Lecture notes: binder mutations against an ADP-ribosylglycohydrolase

The target was an ADP-ribosylglycohydrolase from Bacteroidota, a member of an enzyme family that removes ADP-ribose from its substrates. The binder was a 93-residue helical minibinder. Every structure and every outcome in these notes was computed; no binding was measured. Each mutant was compared with the template, meaning the best design so far.

Target sequence: MTMKGEVPYHLLPFSLNLFAMLGAIIGDIVGSRFEFSAPPKPDFKLFTDDADCSYTDDTICTVAIADAIMNGRGYREALLDWCRRYPNPMGGYGLRFSDWIASDDPQPYGSFGNGSAMRVSPVGWLFHDYHEVLAEAQKSAAPSHNHPEGIKGAQCIATLIYWLRTCRITKDEVEAAVRRNFGYEIPPLRDIYKIGSEGHFDGTCQETVPWAIRCFLESESFEDAIRIAVMADGDTDTKADITGAIAEAFYEVPETLAEQAFEYLPQDMLEILIQFQETMQGEVEE
Starting binder, the first template: NKKQRVENLFALLALLEELTEEAEEFKKKQKGDSEDGKKTLRRIRVLLEMVKLMFKRLKRRAKEDGDDDFDDDLEELEEMIDELEEIAEEIMQ

Backbone model:
């Protein structure tokens, strides 16, 4: 079966998720309250009504990347605009990224933190050529995370989203394709849970990207992927963000999770989500 | 909080109203099938679906909590959604 240049059946209008780009956002919000606490029991409530769930810098940056692509803005410009609008997200920004946001002339600072991978999911949806996906993932990372490992992390996640949503690979092929194309070894879930429970998580792309991929590989649904990622402990919102982004490319996002996520987002972010879905639907219809 | 969610819904409905007016102008100019006219109709459809989901959940939560502080706002929101959905369906025919 050739998949190049063809629209897979699950991308047809009545078979599409209504709202793409939500997987990262749901993962961020659900994981936000567990960043500094013990991992939950498996049956935890994904969303709570109290004040301990919120979008974080993960969502802000993801929205910024989507805005940049759809509205013809530079990635640096969009990241600065959105992050300066939302200077105090739950959990804050990373220390060096906070300095970058505040700078009059911010320059890349060689980061290989997972912040590049956490924000990249719009690239995997909005570009339709493998080499374009790689190039734009690099550009989305480069304003801050220009270390080769920071770029590679973003490229891996964006490419995986592209491959899964276009049916270029099956779930069973993911581990081998990632190893071959990006050099990541994907650890067993048991090792991820052990490292998280011991507090040794390091926040790099080299560790986070393979962990998120394993959480997706072990899952049976979108919700299951989020639960597995949150239960792994350690940088929980970002791990769940990236896992959710991958899972959305393969599973349908339940309508009930989408409607809950919308309640956490301010109007200007909701407008980006509307525009994103309009863009995706227009491309399918043509 | 519920107040913010109500305010967000009113703001999104104002946007939906603007889009329906824009779509009616395209139709008057016989440009409904133009690229810009089709784009406006897609945006109306997406926005209407989002608003309906958000309202349905807000109404369900108010009932579950026994909270009637926003009953007048909920009635107004429902009327606006029903009216704009009817207008949108007429435009899309």
């Amino acid at each position: 079966m050739t998949m190049k240049g063809e629209v897979p059946y699950h991308l047809l209008p009545f078979s599409l998720n209504l709202f793409a780009m939500l997987g990262a956002i749901i993962g961020d919000i659900v994981g936000s309250r567990f960043e500094f606490s013990a991992p939950p029991k498996p049956d935890f409530k994904l969303f709570t009504d109290d004040a301990d769930c919120s979008y974080t810098d993960d969502t802000i940056c993801t929205v910024a990347i989507a805005d940049a692509i759809m509205n013809g803005r530079g990635y640096r410009e969009a990241l600065l605009d959105w992050c300066r609008r939302y200077p105090n997200p739950m959990g804050g920004y990373g220390l060096r990224f906070s300095d970058w946001i505040a700078s009059d002339d911010p320059q890349p600072y060689g980061s290989f933190g997972n912040g590049s991978a956490m924000r990249v999911s719009p690239v995997g949806w909005l570009f339709h050529d493998y080499h374009e996906v790689l190039a734009e993932a690099q550009k989305s990372a480069a304003p801050s995370h220009n270390h080769p490992e920071g770029i590679k992390g973003a490229q891996c996640i964006a490419t995986l989203i592209y491959w899964l949503r276009t049916c270029r690979i099956t779930k069973d092929e993911v581990e081998a394709a990632v190893r071959r194309n990006f050099g990541y070894e994907i650890p067993p879930l048991r090792d991820i849970y052990k490292i998280g429970s011991e507090g040794h998580f390091d926040g790099t792309c080299q560790e986070t990207v393979p962990w998120a991929i394993r959480c997706f590989l072990e899952s049976e649904s979108f919700e299951d992927a989020i639960r597995i990622a949150v239960m792994a402990d350690g940088d929980t919102d970002t791990k769940a963000d990236i896992t959710g982004a991958i899972a959305e490319a393969f599973y349908e996002v339940p309508e009930t999770l989408a409607e809950q996520a919308f309640e956490y987002l301010p109007q200007d972010m909701l407008e980006i989500l509307i525009q994103f879905q309009e863009t995706m639907q227009g491309e399918v219809e043509e | 909080n519920k107040k913010q969610r109500v305010e967000n819904l009113f703001a999104l409905l104002a946007l939906l109203e603007e889009l329906t007016e824009e779509a009616e102008e395209f139709k008057k100019k016989q440009k409904g099938d133009s690229e810009d006219g089709k784009k406006t109709l897609r945006r109306i459809r997406v926005l209407l679906e989002m608003v309906k989901l958000m309202f349905k959940r807000l109404k369900r939560r108010a009932k579950e909590d026994g909270d009637d502080d926003f009953d007048d706002d909920l009635e107004e929101l429902e009327e606006m959604i029903d009216e704009l959905e009817e207008i949108a369906e007429e435009i899309m025919q």

The site on the target was mostly helical. It joined a greasy patch (Phe19, Phe262, Leu270, Leu273, Ile274) to a strongly acidic surface (Glu255, Glu259, Glu263, Glu278, Glu285). The binder met it with two helices. In the first template, helix 2 set Met50 and Met54 on the greasy patch, while its arginines 42, 45, 57, 60 and 61 paired with target acids. Helix 1 added Arg5 at Glu263 and Leu15 at Glu271.

1. The first mutant was E35P/M50I/M54A/R57A, all in helix 2. Glu35 sat near target Glu286, a like charge. Met50 packed against Phe19, Phe262, Leu270 and Ile274, and Met54 against Phe262 and Leu270. Arg57 paired with Glu263 and hydrogen-bonded to Gln260. As long as E35P/M50I/M54A/R57A was included, the binder was predicted to underperform the template by a wide margin. The model could not place this mutant confidently, so no new contacts could be read. One likely factor was that alanine at 57 had no charge to offer Glu263. The template stayed.

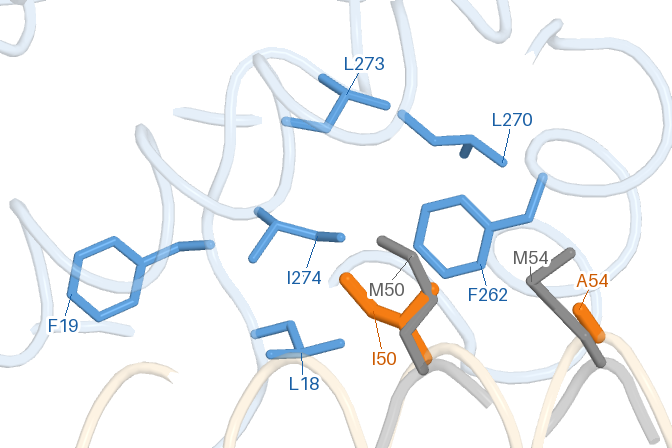
M50I and M54A near target Phe19, Phe262, Leu270 and Ile274, with the old side chains gray, the new ones orange and the target's residues blue. Each close-up shows one of several predicted models, with close polar atoms joined by dashes; the discussion ignores those that don't recur across predictions.

2. Consider L15H/K39R/V46H/R57M. In the template, Leu15 of helix 1 packed on target Glu271. In helix 2, Lys39 only grazed Glu278, Val46 lay on Ile274 and Gln277, and Arg57 held Glu263. Relative to the template, the predicted affinity of this mutant was greatly lowered. Again there was no trustworthy placement. Methionine at 57 is uncharged, which probably cost the pairing with Glu263, but the four mutations could not be separated. The template stayed.

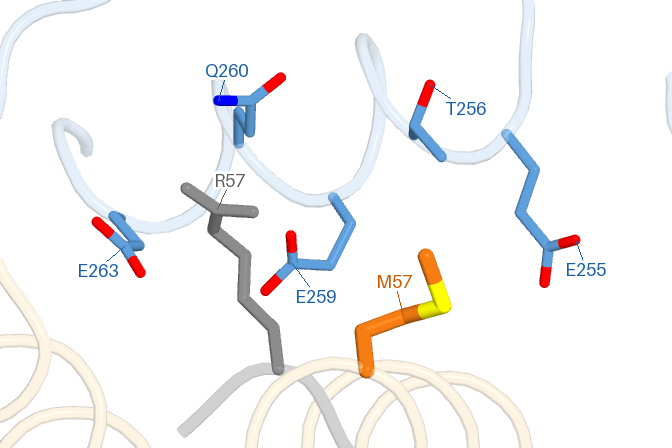
R57M near target Glu259, Gln260 and Glu263.

3. The next mutant was L12N/K39Q/V46F/L47K. Leu12, in helix 1, lightly touched target Gln267, Leu270 and Ile274. Lys39 grazed Glu278, while Val46 and Leu47 both packed on Ile274. Where L12N/K39Q/V46F/L47K was made, predicted affinity slipped badly. The model gave no reliable interface. L47K probably hurt by putting a charge where a greasy side chain had met Ile274. The template stayed.

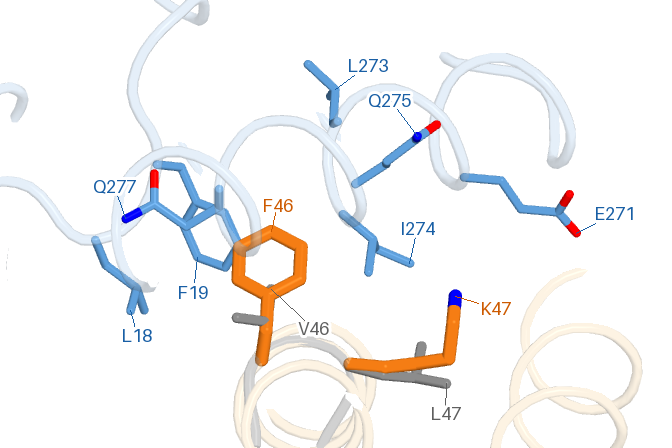
V46F and L47K, laid onto the earlier design's pose, near target Ile274 and Gln277.

4. This mutant carried L15F/R42K. Leu15 packed on target Glu271. Arg42 lay across Gln281, Gly282 and Glu285, with a salt bridge to Glu285. Variant L15F/R42K -> predicted affinity loss, and a large one. The interface could not be modelled with confidence. Lysine keeps the positive charge, so charge alone did not explain the result, and the cause stayed open. The template was kept.

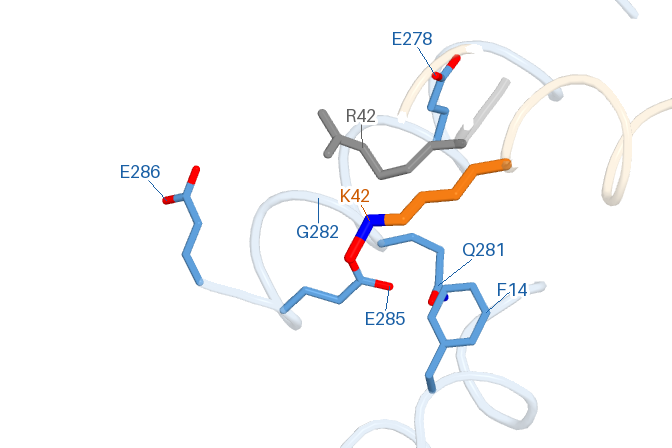
R42K near target Glu278, Gln281, Gly282 and Glu285.

5. Four helix 2 positions changed in E35W/R42E/R45H/R57N. Glu35 was close to target Glu286, Arg42 and Arg45 both paired with Glu285, and Arg57 paired with Glu263. E35W/R42E/R45H/R57N in the binder was expected to lower affinity for the target, plainly though less drastically than the earlier mutants. No dependable contacts emerged. Glutamate at 42 probably repelled Glu285, since both are negative. The template stayed.

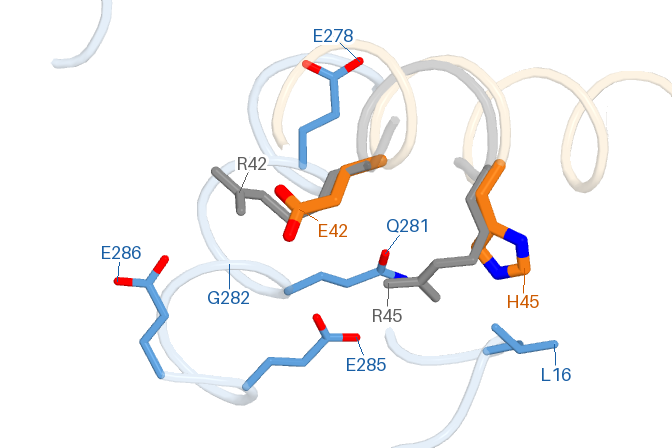
R42E and R45H near target Glu278, Gln281 and Glu285.

6. The next mutant was K39L/M50S/L53Q/L58F. Lys39 grazed target Glu278, and Met50 covered Phe19, Phe262, Leu270 and Ile274. Leu53 packed on Glu255, and Leu58 barely reached Glu263. With K39L/M50S/L53Q/L58F, the predicted hold of the binder on the target loosened severely. The modelled placement was too uncertain to read. Serine at 50 is small and polar, a likely poor match for the greasy patch. The template stayed.

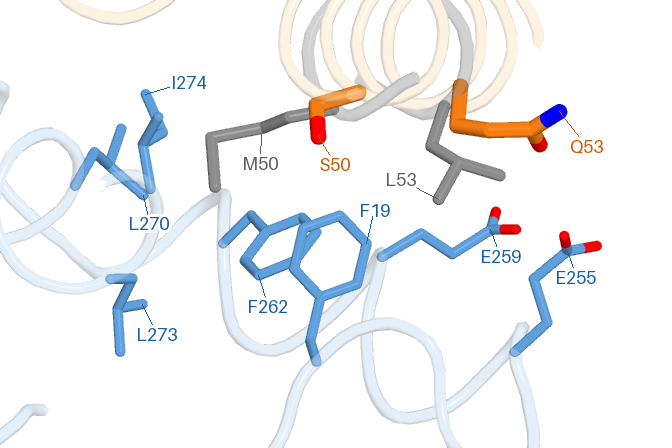
M50S and L53Q, laid onto the earlier design's pose, near target Phe19, Glu255, Phe262 and Leu270.

7. K39R/R43L/E49Q/K56R all fell in helix 2. Lys39 and Arg43 made only light contact around target Glu278, and Glu49 and Lys56 had no steady partner. As long as K39R/R43L/E49Q/K56R was included, the binder was predicted to outbind the template by a wide margin. Arg39 now packed on and paired with Glu278, Leu43 packed on Glu278, Gln49 on Phe19, and Arg56 paired with Glu255 and Glu259. Arg42, itself unchanged, also gained a salt bridge to Glu278. The added charge pairs probably helped on so acidic a surface, though no single mutation was isolated. This mutant became the template.

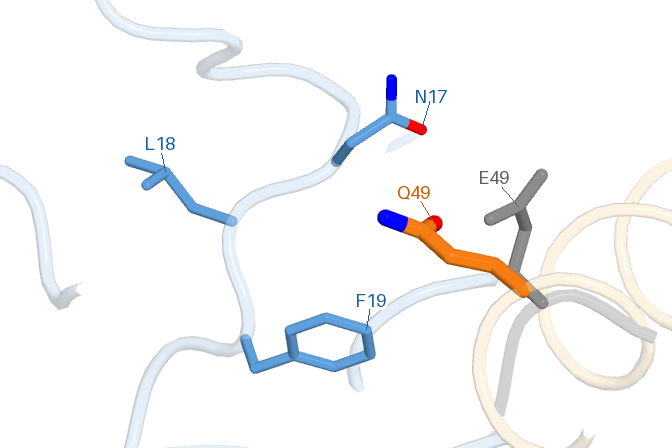
E49Q near target Asn17, Leu18 and Phe19.

8. Consider A11G/V46A, made on the new template. Ala11 of helix 1 brushed target Gln267, and Val46 packed on Ile274, Gln277 and Glu278. Relative to the template, predicted affinity was clearly raised. Gly11 still brushed Gln267, while Ala46 kept only Gln277. Elsewhere, the side chains of Asn8, Arg42 and Gln49 gained hydrogen bonds to the backbones of Leu265, Glu278 and Phe14. The smaller residue at 46 may have made room for these, but A11G could have contributed. Both mutations were carried forward.

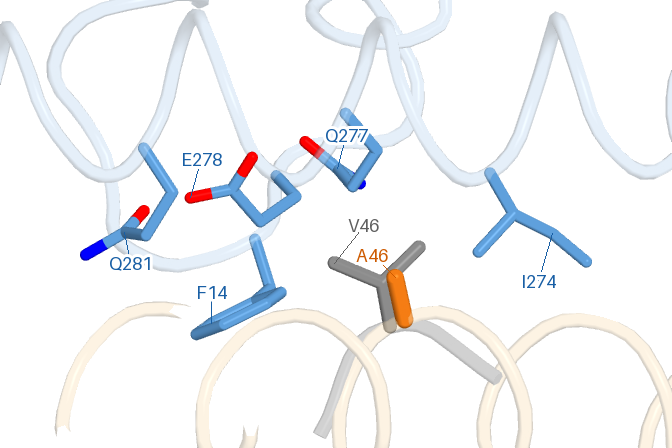
V46A near target Ile274, Gln277 and Glu278.

9. The next mutant was R5K/R45L/R56K/L58K. Arg5 packed on and paired with target Glu263, Arg45 packed on Phe14, Arg56 paired with Glu255 and Glu259, and Leu58 lightly touched Glu263. Where R5K/R45L/R56K/L58K was made, predicted affinity slipped far. The model settled on no reliable arrangement. Two of the swaps preserved charge and L58K added one, so a simple charge count did not account for the loss. The template stayed.

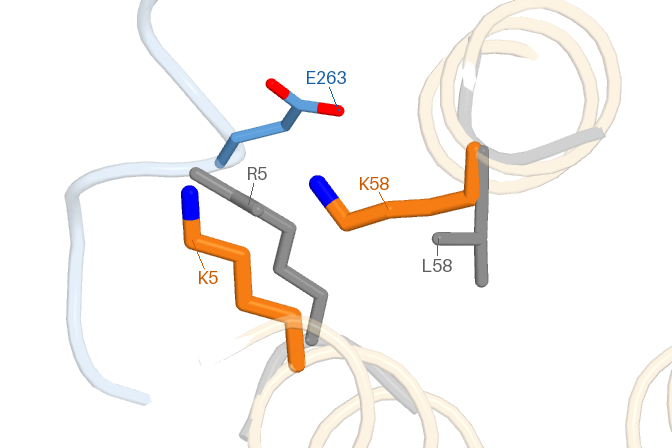
R5K and L58K, laid onto the earlier design's pose, near target Glu263.

10. This mutant was R42K/R45L/Q49V/L58N. Arg42 paired with target Glu278 and Glu285 and packed on Phe14, Gln281 and Gly282. Arg45 packed on Phe14, Gln49 hydrogen-bonded to the Phe14 backbone and to Gln277, and Leu58 grazed Glu263. Variant R42K/R45L/Q49V/L58N -> predicted affinity loss, again large. The binder took a different pose: Lys42 lay on Leu18, Leu45 had no steady contact, Val49 met Glu259, and Asn58 hydrogen-bonded to Gln267. Losing both salt bridges at 42 probably mattered. The template stayed.

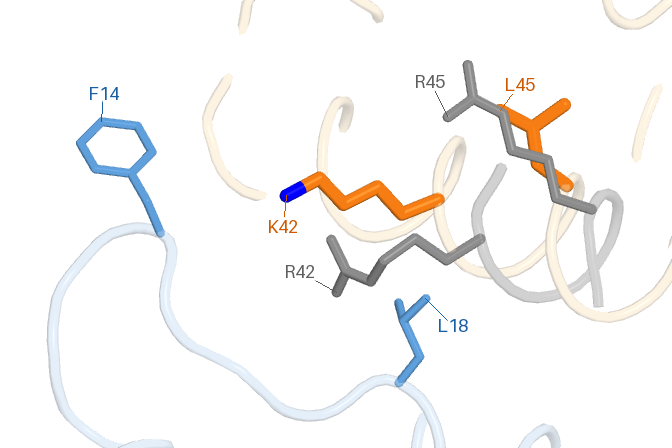
R42K and R45L near target Phe14 and Leu18, with the old binder laid onto the new pose.

11. Only two residues changed in M50I/L53T. Met50 packed on target Phe19, Phe262, Leu270, Leu273 and Ile274, and Leu53 on Glu255. M50I/L53T in the binder was expected to lower affinity for the target greatly. The pose shifted. Ile50 kept Phe262, Leu270 and Ile274, and Thr53 turned to Phe262, but Arg5 no longer packed on Glu263 and Asn8 lost its hydrogen bond to Leu265. Threonine is smaller and more polar than leucine, which may have weakened the greasy contact. The template stayed.

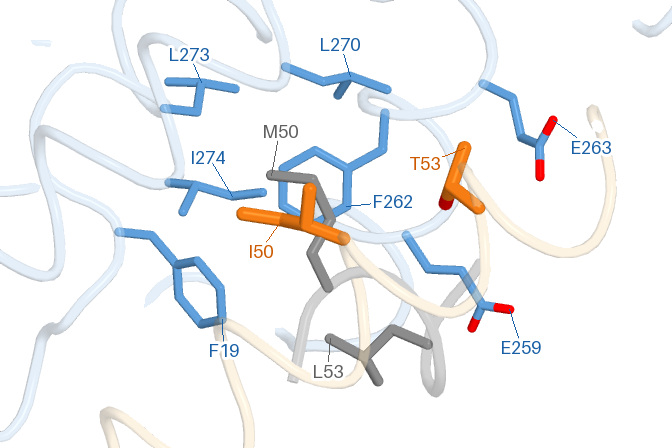
M50I and L53T near target Phe19, Phe262, Leu270 and Ile274.

12. The next mutant was R5M/L47A/M50I/K63A. Arg5 packed on and paired with target Glu263, Leu47 lay on Ile274, Met50 spanned the greasy patch, and Lys63 touched nothing steadily. With R5M/L47A/M50I/K63A, the predicted hold of the binder on the target plainly tightened. Met5 still packed on Glu263 without the salt bridge, Ala47 stayed on Ile274, and Ile50 met Phe262, Leu273 and Ile274. Leu53 gained Phe19 and Asn8 gained Leu270, while Arg45 and Gln49 lost their contacts with Phe14. The added greasy contact may have outweighed the losses, but the credit could not be divided. M50I had appeared in two losing mutants, so its effect seemed to depend on its company. This mutant became the template.

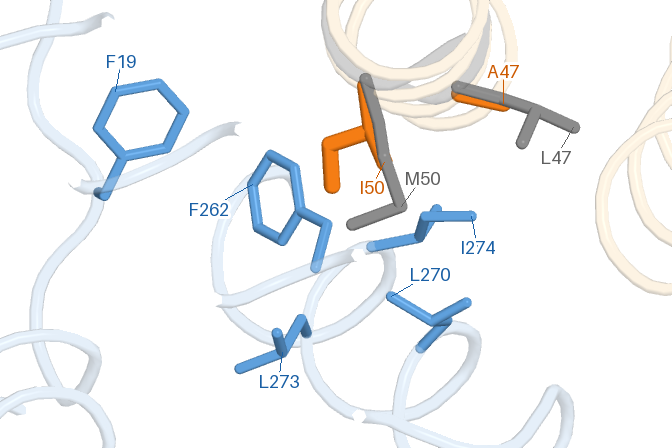
M50I and L47A near target Phe262, Leu273 and Ile274.

13. N8I/A47L/L53F/R60K followed. Asn8 hydrogen-bonded to the target's Leu265 backbone and packed on Gln267 and Leu270. Ala47 lay on Ile274, Leu53 on Phe19, Glu255 and Phe262, and Arg60 paired with Glu259. As long as N8I/A47L/L53F/R60K was included, the binder was predicted to underperform the template by far. It could not be placed confidently. Isoleucine at 8 has no polar group to replace asparagine's hydrogen bond, a likely part of the loss. The template stayed.

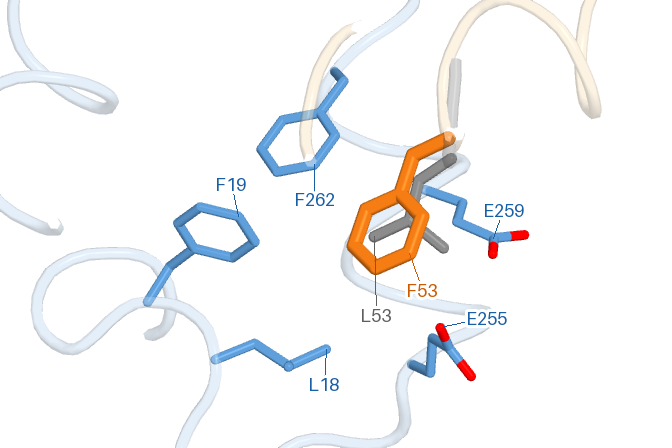
L53F near target Phe19, Glu255 and Phe262.

14. Consider L15F/R39L/R57P/R60Q. Leu15 packed on target Glu271, Arg39 paired with Glu278, Arg57 with Glu263, and Arg60 with Glu259. Relative to the template, predicted affinity was greatly lowered. Phe15 added Ile274 and Leu39 still packed on Glu278, but Pro57 kept only Glu259 and Gln60 held nothing steadily. Three positive charges had gone from an interface facing acids, which probably outweighed the extra greasy contact. The template stayed.

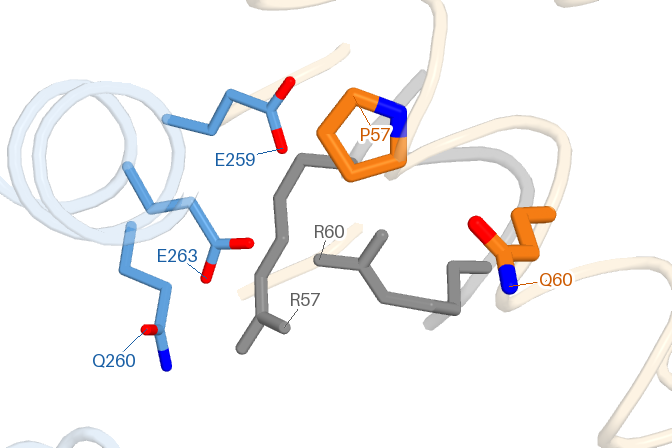
R57P and R60Q near target Glu259, Gln260 and Glu263.

15. The next mutant, R39K/E64R, touched the end and the start of the acidic surface. Arg39 packed on and paired with target Glu278, while Glu64 had no steady contact. Where R39K/E64R was made, predicted affinity was essentially preserved. Lys39 still packed on Glu278 but lost the salt bridge. Arg64 paired with Asp49, yet sat near the target's Lys45, a like charge. These small gains and losses may have cancelled. The template stayed as it was.

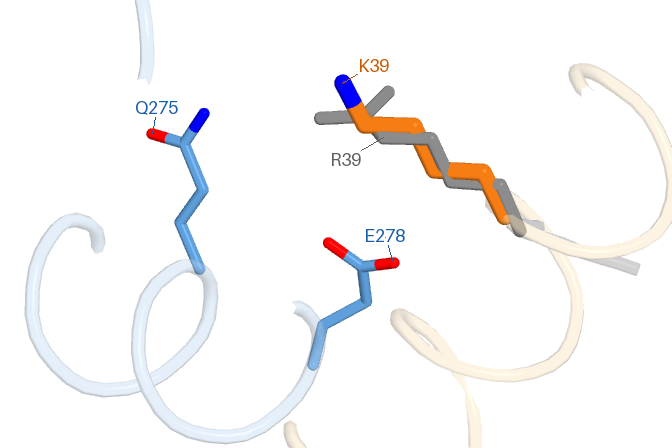
R39K near target Gln275 and Glu278.

16. This mutant was R42M/L43M/M54F/R61Q. Arg42 paired with target Glu278 and Glu285, Leu43 packed on Glu278, Met54 on Phe262 and Leu270, and Arg61 paired with Glu263. Variant R42M/L43M/M54F/R61Q -> predicted affinity loss, a large one. No clear interface was modelled. Removing the positive charges at 42 and 61 probably left target acids unanswered. The template stayed.

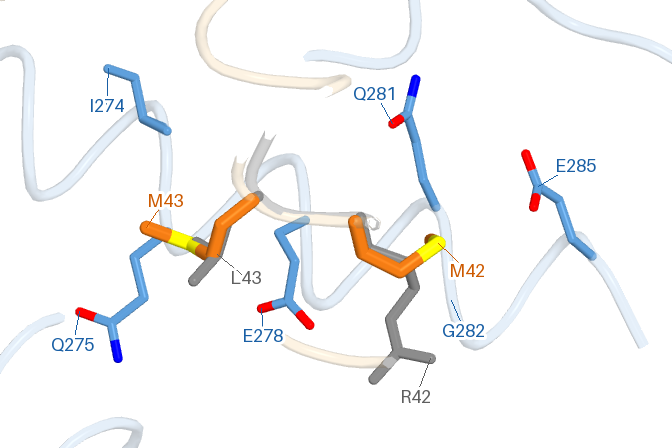
R42M and L43M near target Glu278, Gln281 and Glu285.

17. The next mutant was A47S/I50V/R56M/R60A. Ala47 lay on target Ile274, and Ile50 on Phe262, Leu273 and Ile274. Arg56 paired with Glu255 and Glu259, and Arg60 with Glu259. A47S/I50V/R56M/R60A in the binder was expected to lower affinity for the target, plainly but not drastically. Ser47 kept Ile274, and Val50 exchanged Leu273 for Phe19, but Met56 and Ala60 had no steady contact. The lost salt bridges were the likeliest cause. The template stayed.

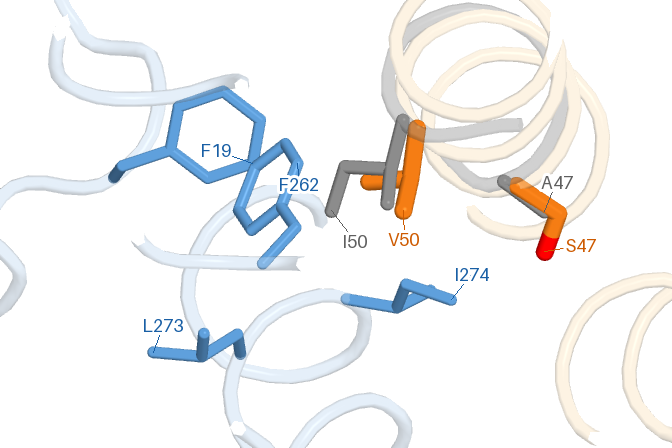
I50V and A47S near target Phe19, Phe262, Leu273 and Ile274.

The best design was therefore the mutant from paragraph 12, carrying the mutations of paragraphs 7, 8 and 12 together. It was predicted to bind far better than the starting binder, through a confidently modelled interface.

Final binder: NKKQMVENLFGLLALLEELTEEAEEFKKKQKGDSEDGKRTLRLIRAALQIVKLMFRRLKRRAAEDGDDDFDDDLEELEEMIDELEEIAEEIMQ

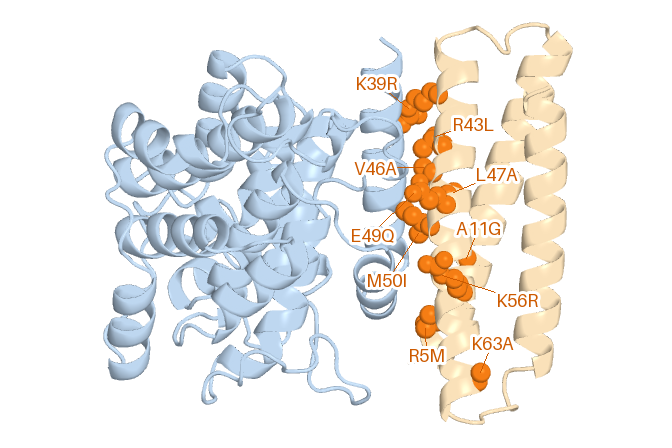
The whole final complex, with the target pale blue, the binder pale orange and the side chains that differ from the start shown as orange spheres.

What the predictions favored was a binder with a positive rim and a compact greasy center. Arginine suited positions 42, 56, 57 and 60, facing target Glu255, Glu259, Glu263, Glu278 and Glu285. Every replacement tried there lost, including lysine at 42, 56 and 60, although always alongside other mutations. Position 39 was more tolerant: lysine in place of arginine, together with E64R, left the prediction level.

At the center, Leu53 and Met54 faced Phe262 and its neighbors, and no substitute for either did better. Position 50 wanted a greasy residue. Isoleucine was part of the best design but also of two losing mutants, while serine and valine appeared only in losing ones. Alanine at 46 and 47 seemed to suit the surface around Ile274, where larger or polar replacements accompanied losses. On helix 1, Asn8 was worth keeping for its hydrogen bond to the Leu265 backbone, as was Leu15 for its packing on Glu271. Methionine was accepted at 5 despite the lost salt bridge.

The predictions advised against negative charge facing the acidic helices, polar or charged side chains in the greasy center, and proline within helix 2. Because the mutations came in groups, each of these lessons remains a lead to test one residue at a time.